# Substitutions in an antibody Fv directed at TusB

The target was the protein TusB: MTAIQTLHILNKSPDHPRATRCLEMVAEEDCLLLIGGGVLLLATDNLPGISRVFALTQDLDARGLANLAGNVSAVDYAEMVSLSVQAQRVISW

The starting Fv, with VH and VL each numbered sequentially, was: VH: QVQLVQSGAEVKKPGASVKVSCKAFGYTFIFYYIHWVRQAPGQGLEWVGWIDPFSDRTNYAQKFQGRVTMTRDTSISTAYMELSRLRSDDTAVYYCARSKGGPGQLDIWGQGTMVTVSS VL: DIQMTQSPSSVSASVGDRVTIACRASESIRKYLNWYQQRPGKAPQLLIYAASKLHSGVPSRFSGSGSGTDFTLTINSLQPEDFATYYCQQNRGIRWTFGGGTKLEIK

Predicted starting complex, target first:
Amino acid sequence: MTAIQTLHILNKSPDHPRATRCLEMVAEEDCLLLIGGGVLLLATDNLPGISRVFALTQDLDARGLANLAGNVSAVDYAEMVSLSVQAQRVISW
Amino acid sequence: QVQLVQSGAEVKKPGASVKVSCKAFGYTFIFYYIHWVRQAPGQGLEWVGWIDPFSDRTNYAQKFQGRVTMTRDTSISTAYMELSRLRSDDTAVYYCARSKGGPGQLDIWGQGTMVTVSS
Amino acid sequence: DIQMTQSPSSVSASVGDRVTIACRASESIRKYLNWYQQRPGKAPQLLIYAASKLHSGVPSRFSGSGSGTDFTLTINSLQPEDFATYYCQQNRGIRWTFGGGTKLEIK
């Protein structure tokens, strides 16, 4: 069973240099998990169309972004842990 | 090879229900949304809704709320769309298609399932 | 829900022509706009995503442009296989919507 090669976890806002670096490194077969300020990427044009994107429900709700999360999977904390366990590699940004 | 294979054509009477299946091959089923899109004869494409096989969450077009149910069975990599209380204007080809997260797009489409509703 | 309006509904053209198809959203969708080609009797196929990015295997004679509410699909030097119906589709909103389609016919 091939799960996820790399799970990228991003908690930086879109204007942070590490957010830019993260998006440059996300490959087609990777997944991106947005938490904290990282969920603000949903308000930009820079969300990668080539990778599966998840966002923590708590952080979406706190910022009023649930209605902007088109094809993004909102996940709770337990689902975030499950996702991390399924990845071959996890990179925090 | 990545593909979506749908169940065969259906003929139904008004008031009945139909359940169309869509089986995924060649990719990790739970990491892509499955969308349903229909097309009445000679008409354009109409989005019906999606299911996220990872979370089992669904989202339906407003006109189908209360009549459509989307489900999935992850053990056989299969998505389902059930449409109830059929009427003649539900006659259409029903496609399944997949998308990724983010600004997703429908990159792989099933072959379509013709559903005919006639008295 | 976000309405998508395509124009024209049909266009007649010859092999070798340049064709432009327009798509307009009822509110800003930024660059969350995809284009699909559907040949008669076939399932649709993805052409362009994120307004302007070519899907893998799509010939470079296809291009997309636009942002916000106004988008175009351009086909340079039409080939016989390009005679099909073209749909735009937005994925900015929670509920996705398609344009009404543009049928490209041989003159």
């Amino acid at each position: 069973m091939t799960a996820i090669q790399t799970l990228h976890i991003l908690n930086k806002s879109p204007d942070h240099p590490r957010a830019t670096r993260c998006l440059e490194m996300v490959a087609e077969e990777d997944c991106l998990l947005l938490i904290g300020g990282g969920v603000l990427l949903l308000a930009t044009d820079n969300l990668p169309g080539i990778s599966r994107v998840f966002a923590l429900t708590q952080d979406l709700d706190a910022r009023g972004l649930a209605n902007l999360a088109g094809n993004v999977s909102a996940v709770d904390y337990a689902e975030m842990v499950s996702l991390s366990v399924q990845a071959q590699r996890v990179i925090s940004w | 090879q990545v593909q979506l294979v749908q169940s065969g054509a259906e003929v139904k009477k008004p008031g009945a229900s139909v359940k169309v299946s869509c089986k995924a091959f060649g990719y990790t089923f739970i990491f892509y949304y499955i969308h349903w899109v229909r097309q009445a004869p000679g008409q354009g494409l109409e989005w019906v809704g999606w299911i996220d096989p990872f979370s089992d969450r669904t989202n339906y077009a407003q006109k189908f709320q209360g009549r459509v149910t989307m489900t999935r069975d992850t053990s056989i990599s299969t998505a389902y769309m059930e449409l109830s209380r059929l009427r003649s204007d539900d006659t259409a080809v029903y496609y399944c298609a997949r998308s990724k997260g983010g600004p997703g797009q429908l990159d792989i489409w099933g072959q379509g399932t013709m559903v005919t509703v006639s008295s | 829900d976000i309405q998508m309006t395509q124009s024209p509904s049909s266009v007649s053209a010859s092999v070798g022509d340049r064709v432009t198809i327009a798509c307009r959203a009822s509110e800003s969708i930024r660059k969350y706009l995809n284009w699909y080609q559907q040949r008669p009797g076939k399932a649709p196929q993805l052409l362009i995503y994120a307004a302007s990015k070519l899907h893998s295997g799509v010939p470079s004679r296809f291009s997309g442009s636009g942002s916000g509410t106004d988008f175009t699909l351009t086909i340079n030097s039409l080939q016989p296989e390009d005679f099909a119906t073209y749909y735009c589709q937005q994925n900015r909103g929670i509920r996705w919507t398609f344009g009404g389609g543009t049928k490209l016919e041989i003159k």

All structures and binding changes described here were predicted computationally rather than observed.

## Round 1: VH T28R/D52S/S99A

VH T28R/D52S/S99A reduced predicted target engagement relative to the starting design, which remained the incumbent. VH D52 had formed a salt bridge with TusB R52 and a hydrogen bond to TusB S73, VH S99 had bonded to TusB N71, and VH T28 had grazed TusB T2. The variant could not be placed reliably on the target, leaving the cause unresolved.

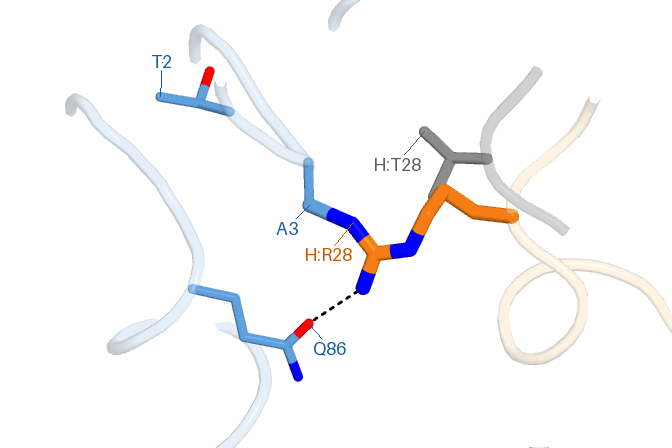
VH T28R near TusB T2, A3 and Q86, with the old side chain gray, the new one orange and target residues blue. Throughout, dashed lines are the polar contacts of just the one model drawn; a bond that most other predictions lack is treated as absent in the text.

## Round 2: VH Y33Q/W50Q and VL K31R

Modelled engagement intensified with VH Y33Q/W50Q and VL K31R, and this variant became the incumbent. In CDR-H1, VH Q33 kept the tyrosine's hydrogen bond to the TusB V72 backbone but gave up its contacts with TusB R52, N71 and S73. VH Q50 lost a marginal contact with TusB G70, while VL R31 settled against TusB D45. VH F31 gained packing against TusB R52 and F54, and VH D52 lost its salt bridge. Removing two bulky rings may have let the loops seat differently, although no substitution was tested alone.

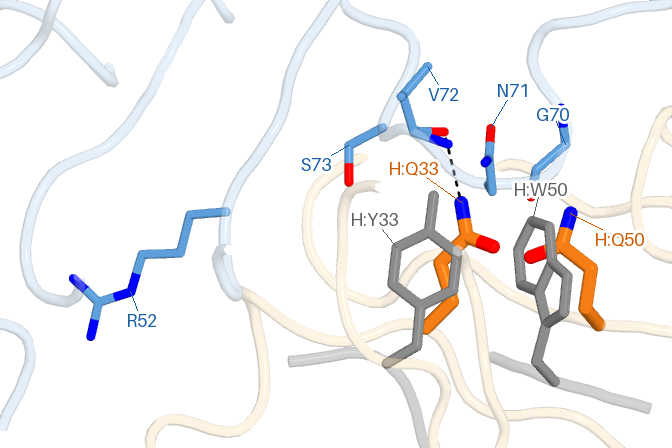
VH Y33Q/W50Q beside TusB R52 and G70 to S73.

## Round 3: VH D52M/F54V

The VH D52M/F54V variant was predicted to bind about as tightly as the incumbent and was not retained. In CDR-H2, methionine replaced the hydrogen bond to TusB S73 with packing along S73 and A74. Valine still met TusB F54 and V75 but no longer reached E79 or L83. New packing, including VH F31 against TusB L83, may have compensated.

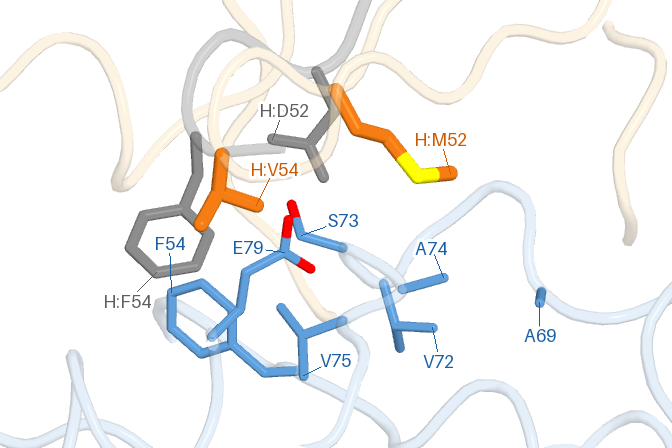
VH D52M/F54V facing TusB F54, S73, A74 and V75.

## Round 4: VH Y32N/R57F

For VH Y32N/R57F, computed binding was lower, and the incumbent stood. VH R57 had formed salt bridges with TusB D76 and E79 and a hydrogen bond to the A74 backbone; phenylalanine found no lasting contact. VH N32 exchanged packing against TusB S51 for a bond to its backbone. Losing a positive charge beside an acidic patch seemed the likelier cause.

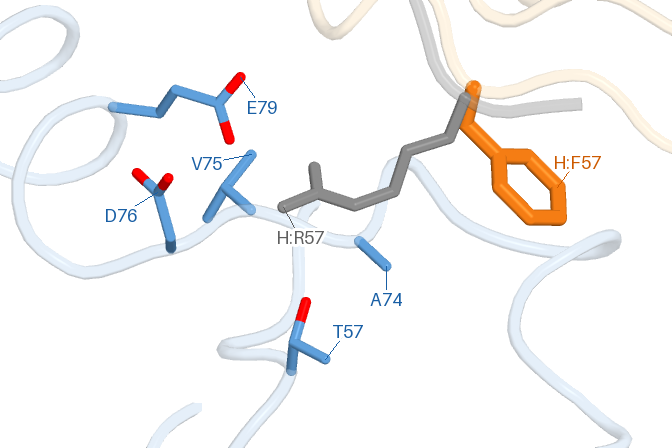
VH R57F beside TusB A74, D76 and E79.

## Round 5: VH F54L and VL I94Y

VH F54L with VL I94Y weakened predicted binding and was discarded. Leucine touched the same TusB residues as phenylalanine (F54, V75, E79 and L83), and VL Y94 preserved both the packing and the backbone hydrogen bond with TusB N67. Contacts elsewhere shifted in both directions, offering no clear explanation.

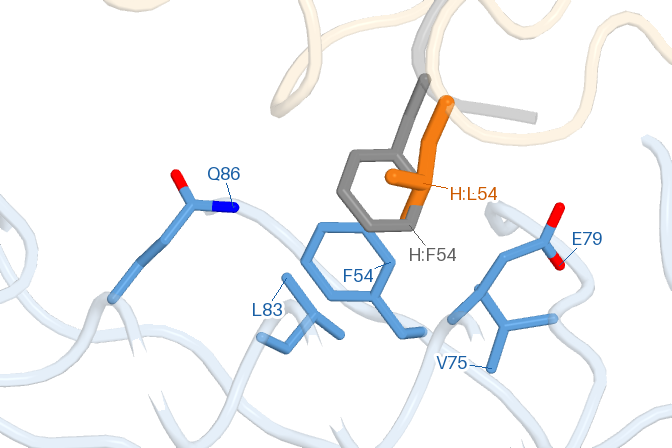
VH F54L against TusB F54, V75, E79 and L83.

## Round 6: VH F54N/G102I/P103A

VH F54N/G102I/P103A gave modelled engagement comparable to the incumbent's and was not adopted. VH N54 only skimmed the largely hydrophobic patch that phenylalanine had covered, and VH A103 lost the proline's packing against TusB G49. VH I102, however, extended from CDR-H3 to TusB L41, L42, P48 and V53. Nonpolar contact gained at one site may have offset that lost at another.

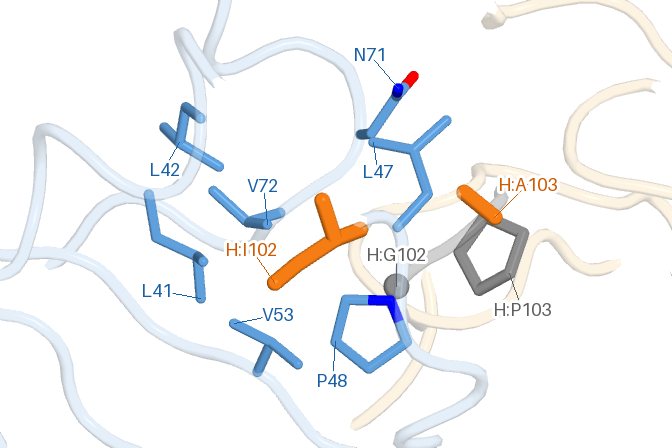
VH G102I/P103A among TusB L41, L42, P48 and V53.

## Round 7: VH R57V/G102M

Predicted engagement waned with VH R57V/G102M, so the incumbent was kept. Methionine lay against TusB L41, P48 and V53, much as isoleucine had. Valine could reproduce neither the arginine's salt bridges to TusB D76 and E79 nor its bond to A74. Together with round 4, this suggested that VH R57 mattered, though it was never changed alone.

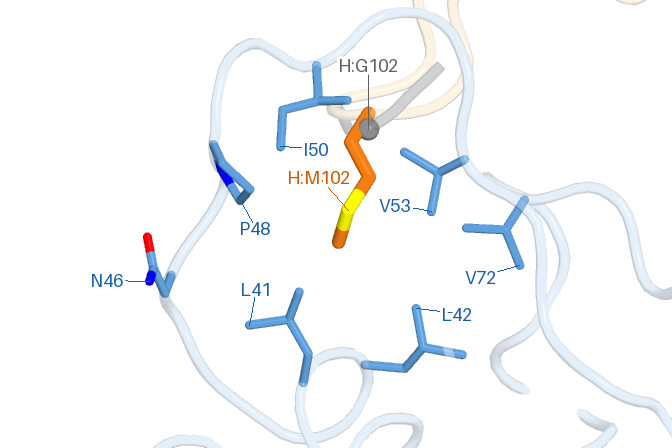
VH G102M near TusB L41, P48, I50 and V53.

## Round 8: VH Y32K/P103A and VL R92Y

The complex carrying VH Y32K/P103A and VL R92Y was computed to be about as tight as that of the incumbent, which stayed. VL Y92 still rested on TusB L68 but lacked the arginine's hydrogen bond to the L42 backbone. VH K32 bonded to TusB S51 while approaching the like charge of TusB R52, and VH A103 made only glancing contacts.

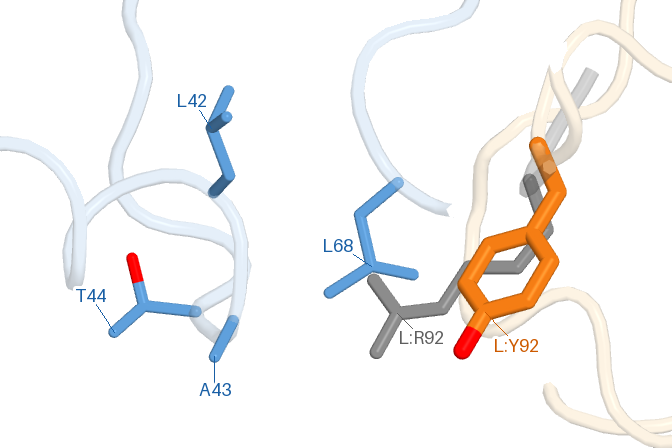
VL R92Y beside TusB L42 and L68.

## Round 9: VH F31E/G104N

For VH F31E/G104N, predicted binding was steady, and neither substitution was carried forward. Glutamate abandoned the ring's contacts with TusB I4, R52 and F54 and lay against T2. VH N104 added hydrogen bonds to the backbone of TusB G70 and N71, which plausibly balanced the lost packing.

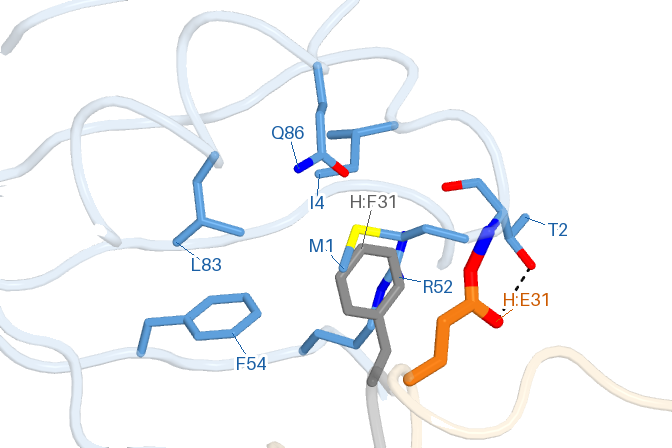
VH F31E near TusB T2, I4, R52 and F54.

## Round 10: VH S55F/P103N

VH S55F/P103N left modelled binding essentially as it was, and the incumbent remained. Where serine had made little contact, VH F55 covered TusB F54, V75, E79 and L83. Yet VH F31 and VH F54 both lost their packing against TusB F54, so the added ring may merely have displaced its neighbours. VH N103 touched the target only lightly.

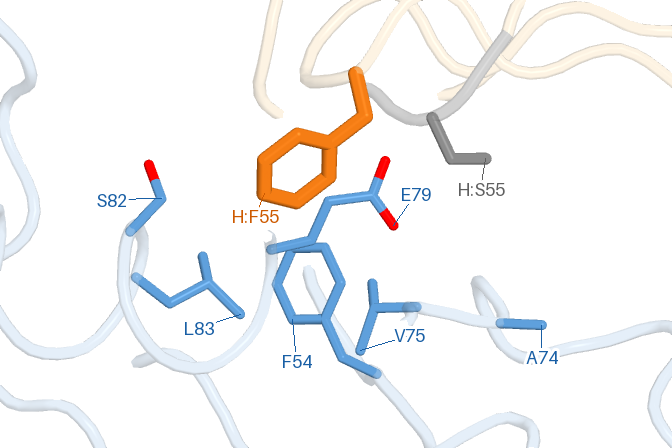
VH S55F against TusB F54, V75, E79 and L83.

## Round 11: VH Q33F/Q105S

With VH Q33F/Q105S, computed engagement was comparable to the incumbent's, and the pair was set aside. Phenylalanine packed against TusB V72 instead of bonding to its backbone, suggesting that either kind of contact could serve. Neither residue at VH position 105 contacted the target consistently.

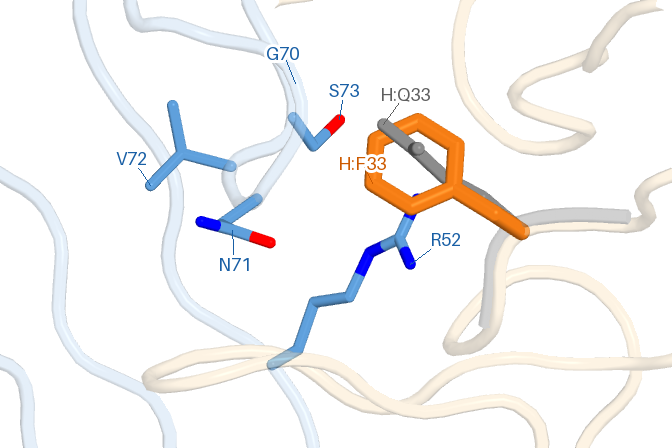
VH Q33F beside TusB N71, V72 and S73.

## Round 12: VH S55H/K100H

Engagement by the VH S55H/K100H variant was predicted to decline, and it was dropped. VH H55 gained hydrogen bonds to TusB E79 and the A74 backbone and packed against V75. VH H100 leaned on TusB S51, where lysine had sat loosely near E28 and G49 to S51. These apparent gains did not account for the result.

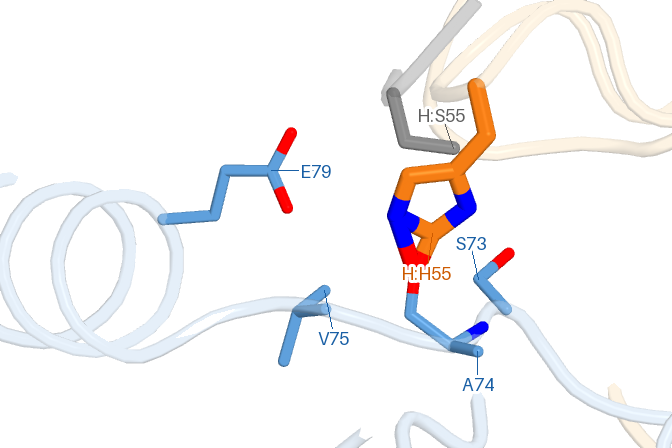
VH S55H near TusB A74, V75 and E79.

## Round 13: VH P103H and VL R31K

The variant with VH P103H and VL R31K was predicted to bind more tightly and became the incumbent. Histidine kept the packing against TusB G49 and added a hydrogen bond to the L47 backbone, which proline cannot donate. VH K100 also gained a salt bridge with TusB E28. VL R31K restored the starting lysine and loosened contact with TusB D45, making histidine the more plausible, though unproven, contributor.

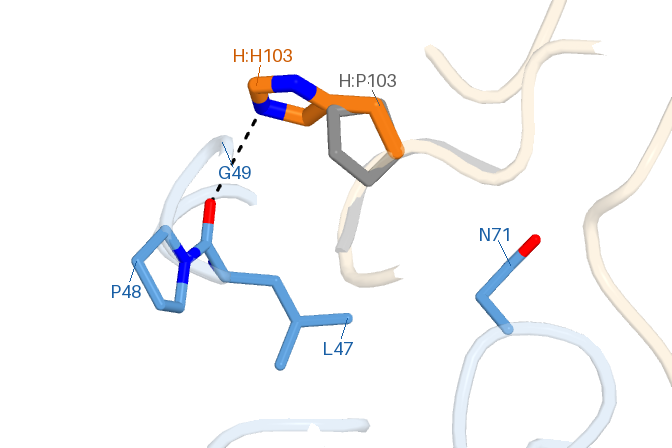
VH P103H beside TusB L47, P48 and G49.

## Round 14: VH F54H/S55D

For VH F54H/S55D, computed binding was far lower, and the pair was rejected. VH H54 bonded to the TusB A74 backbone but lost the hydrophobic contacts with TusB F54 and L83. VH D55 scarcely met the target, and VH R57 lost its bonds to TusB A74 and E79. A carboxylate near this acidic surface, combined with a more polar ring, probably unsettled CDR-H2.

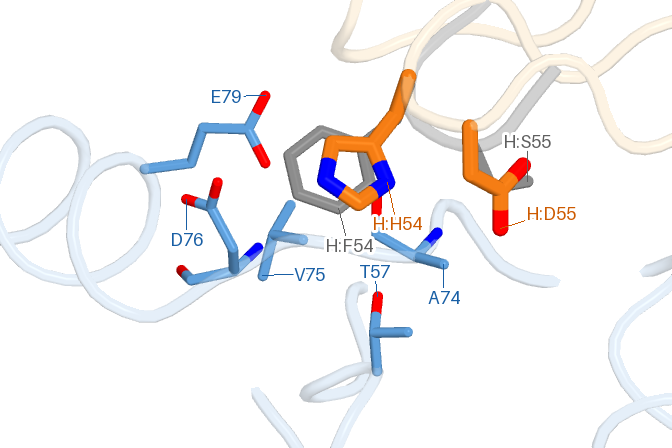
VH F54H/S55D near TusB A74, V75, D76 and E79, with the previous binder superposed on the new pose.

## Round 15: VH H103Q and VL K31Y

VH H103Q with VL K31Y left predicted binding about the same and was not taken forward. Glutamine stayed against TusB G49 but lost the bond to the L47 backbone. VL Y31 packed against TusB D45 and bonded to its backbone, perhaps replacing what was lost.

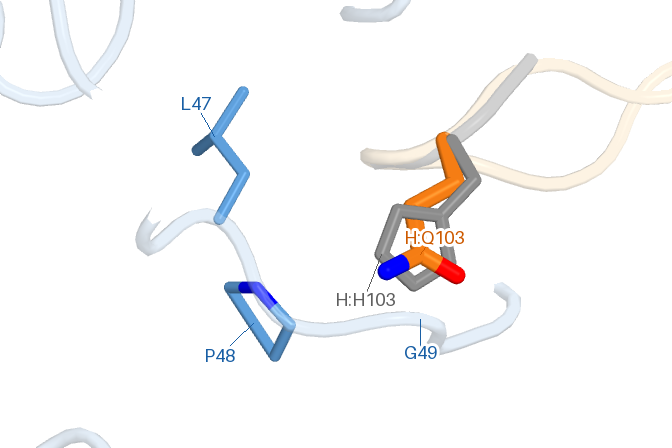
VH H103Q alongside TusB L47, P48 and G49.

## Round 16: VH S55N and VL R92L

VH S55N with VL R92L reduced modelled engagement, leaving the incumbent in place. Asparagine gained a hydrogen bond to the TusB A74 backbone. In CDR-L3, leucine lost the bond to TusB L42 and most of the contact with L68. Since tyrosine had preserved that packing in round 8, reaching TusB L68 may have mattered, although a cost from VH N55 could not be excluded.

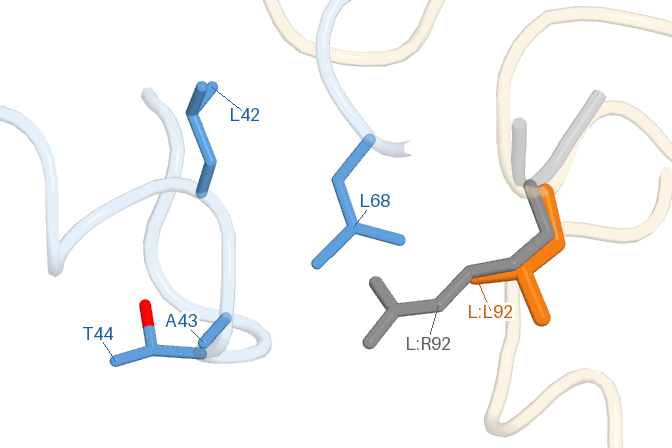
VL R92L near TusB L42 and L68.

## Round 17: VH S99Q and VL R30G

Predicted engagement intensified with VH S99Q and VL R30G, and both were kept. VH S99 had by then no stable contact, whereas the longer glutamine hydrogen-bonded to the TusB N71 backbone. VL G30 surrendered the arginine's packing against TusB T44 and D45 and its salt bridge with D45. Meanwhile, VH F31 moved from TusB R52 and F54 to L83 and Q86. The gain could have reflected the new bond, a broader reseating, or both.

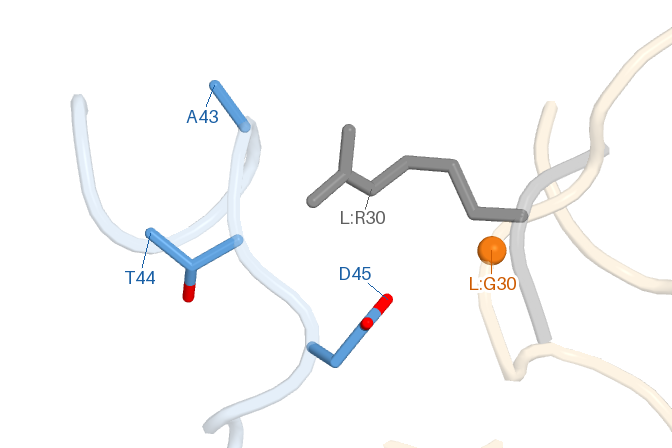
VL R30G beside TusB A43, T44 and D45.

## The combined design: VH Y33Q/W50Q/S99Q/P103H and VL R30G

The round 17 variant was the best overall and was predicted to bind far better than the starting Fv. Its sequence was: VH: QVQLVQSGAEVKKPGASVKVSCKAFGYTFIFYQIHWVRQAPGQGLEWVGQIDPFSDRTNYAQKFQGRVTMTRDTSISTAYMELSRLRSDDTAVYYCARQKGGHGQLDIWGQGTMVTVSS VL: DIQMTQSPSSVSASVGDRVTIACRASESIGKYLNWYQQRPGKAPQLLIYAASKLHSGVPSRFSGSGSGTDFTLTINSLQPEDFATYYCQQNRGIRWTFGGGTKLEIK

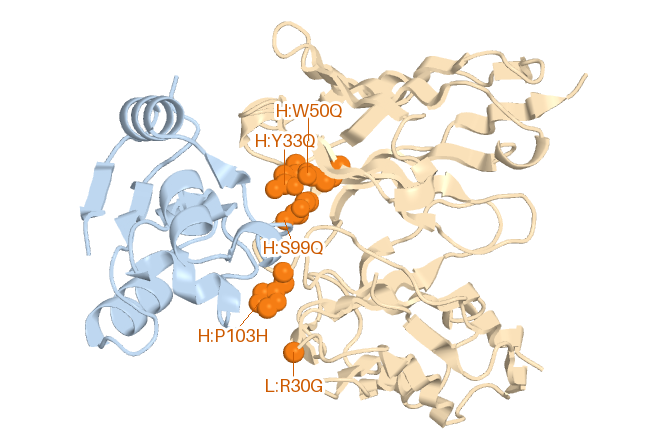
The final complex, with TusB pale blue, the Fv pale orange and side chains differing from the start as orange spheres.

## What the predictions favored against TusB

In CDR-H2, the predictions favored arginine at VH 57, facing TusB D76 and E79, and phenylalanine at VH 54, covering TusB F54, V75 and L83. Smaller residues at VH 54 broke even only alongside other substitutions that added packing. Further support came from VH F31 against TusB I4 and L83, VH K100 paired with TusB E28, VL Y32 against TusB D45 and L47, and a side chain at VL 92 long enough to reach TusB L68.

Along the exposed TusB backbone at L47, N71 and V72, the favored designs carried hydrogen-bond donors: histidine at VH 103 and glutamine at VH 99 and 33. They also had less bulk at VH 50 and VL 30. Because substitutions always came in groups, these individual preferences remained inferences.

The predictions argued against removing VH R57, shortening VL R92 to leucine, or placing histidine, asparagine or aspartate at VH 55, above all aspartate together with histidine at VH 54. All three of those VH 55 variants added a hydrogen bond from CDR-H2 yet fared worse, so extra contacts alone did not signal a better design.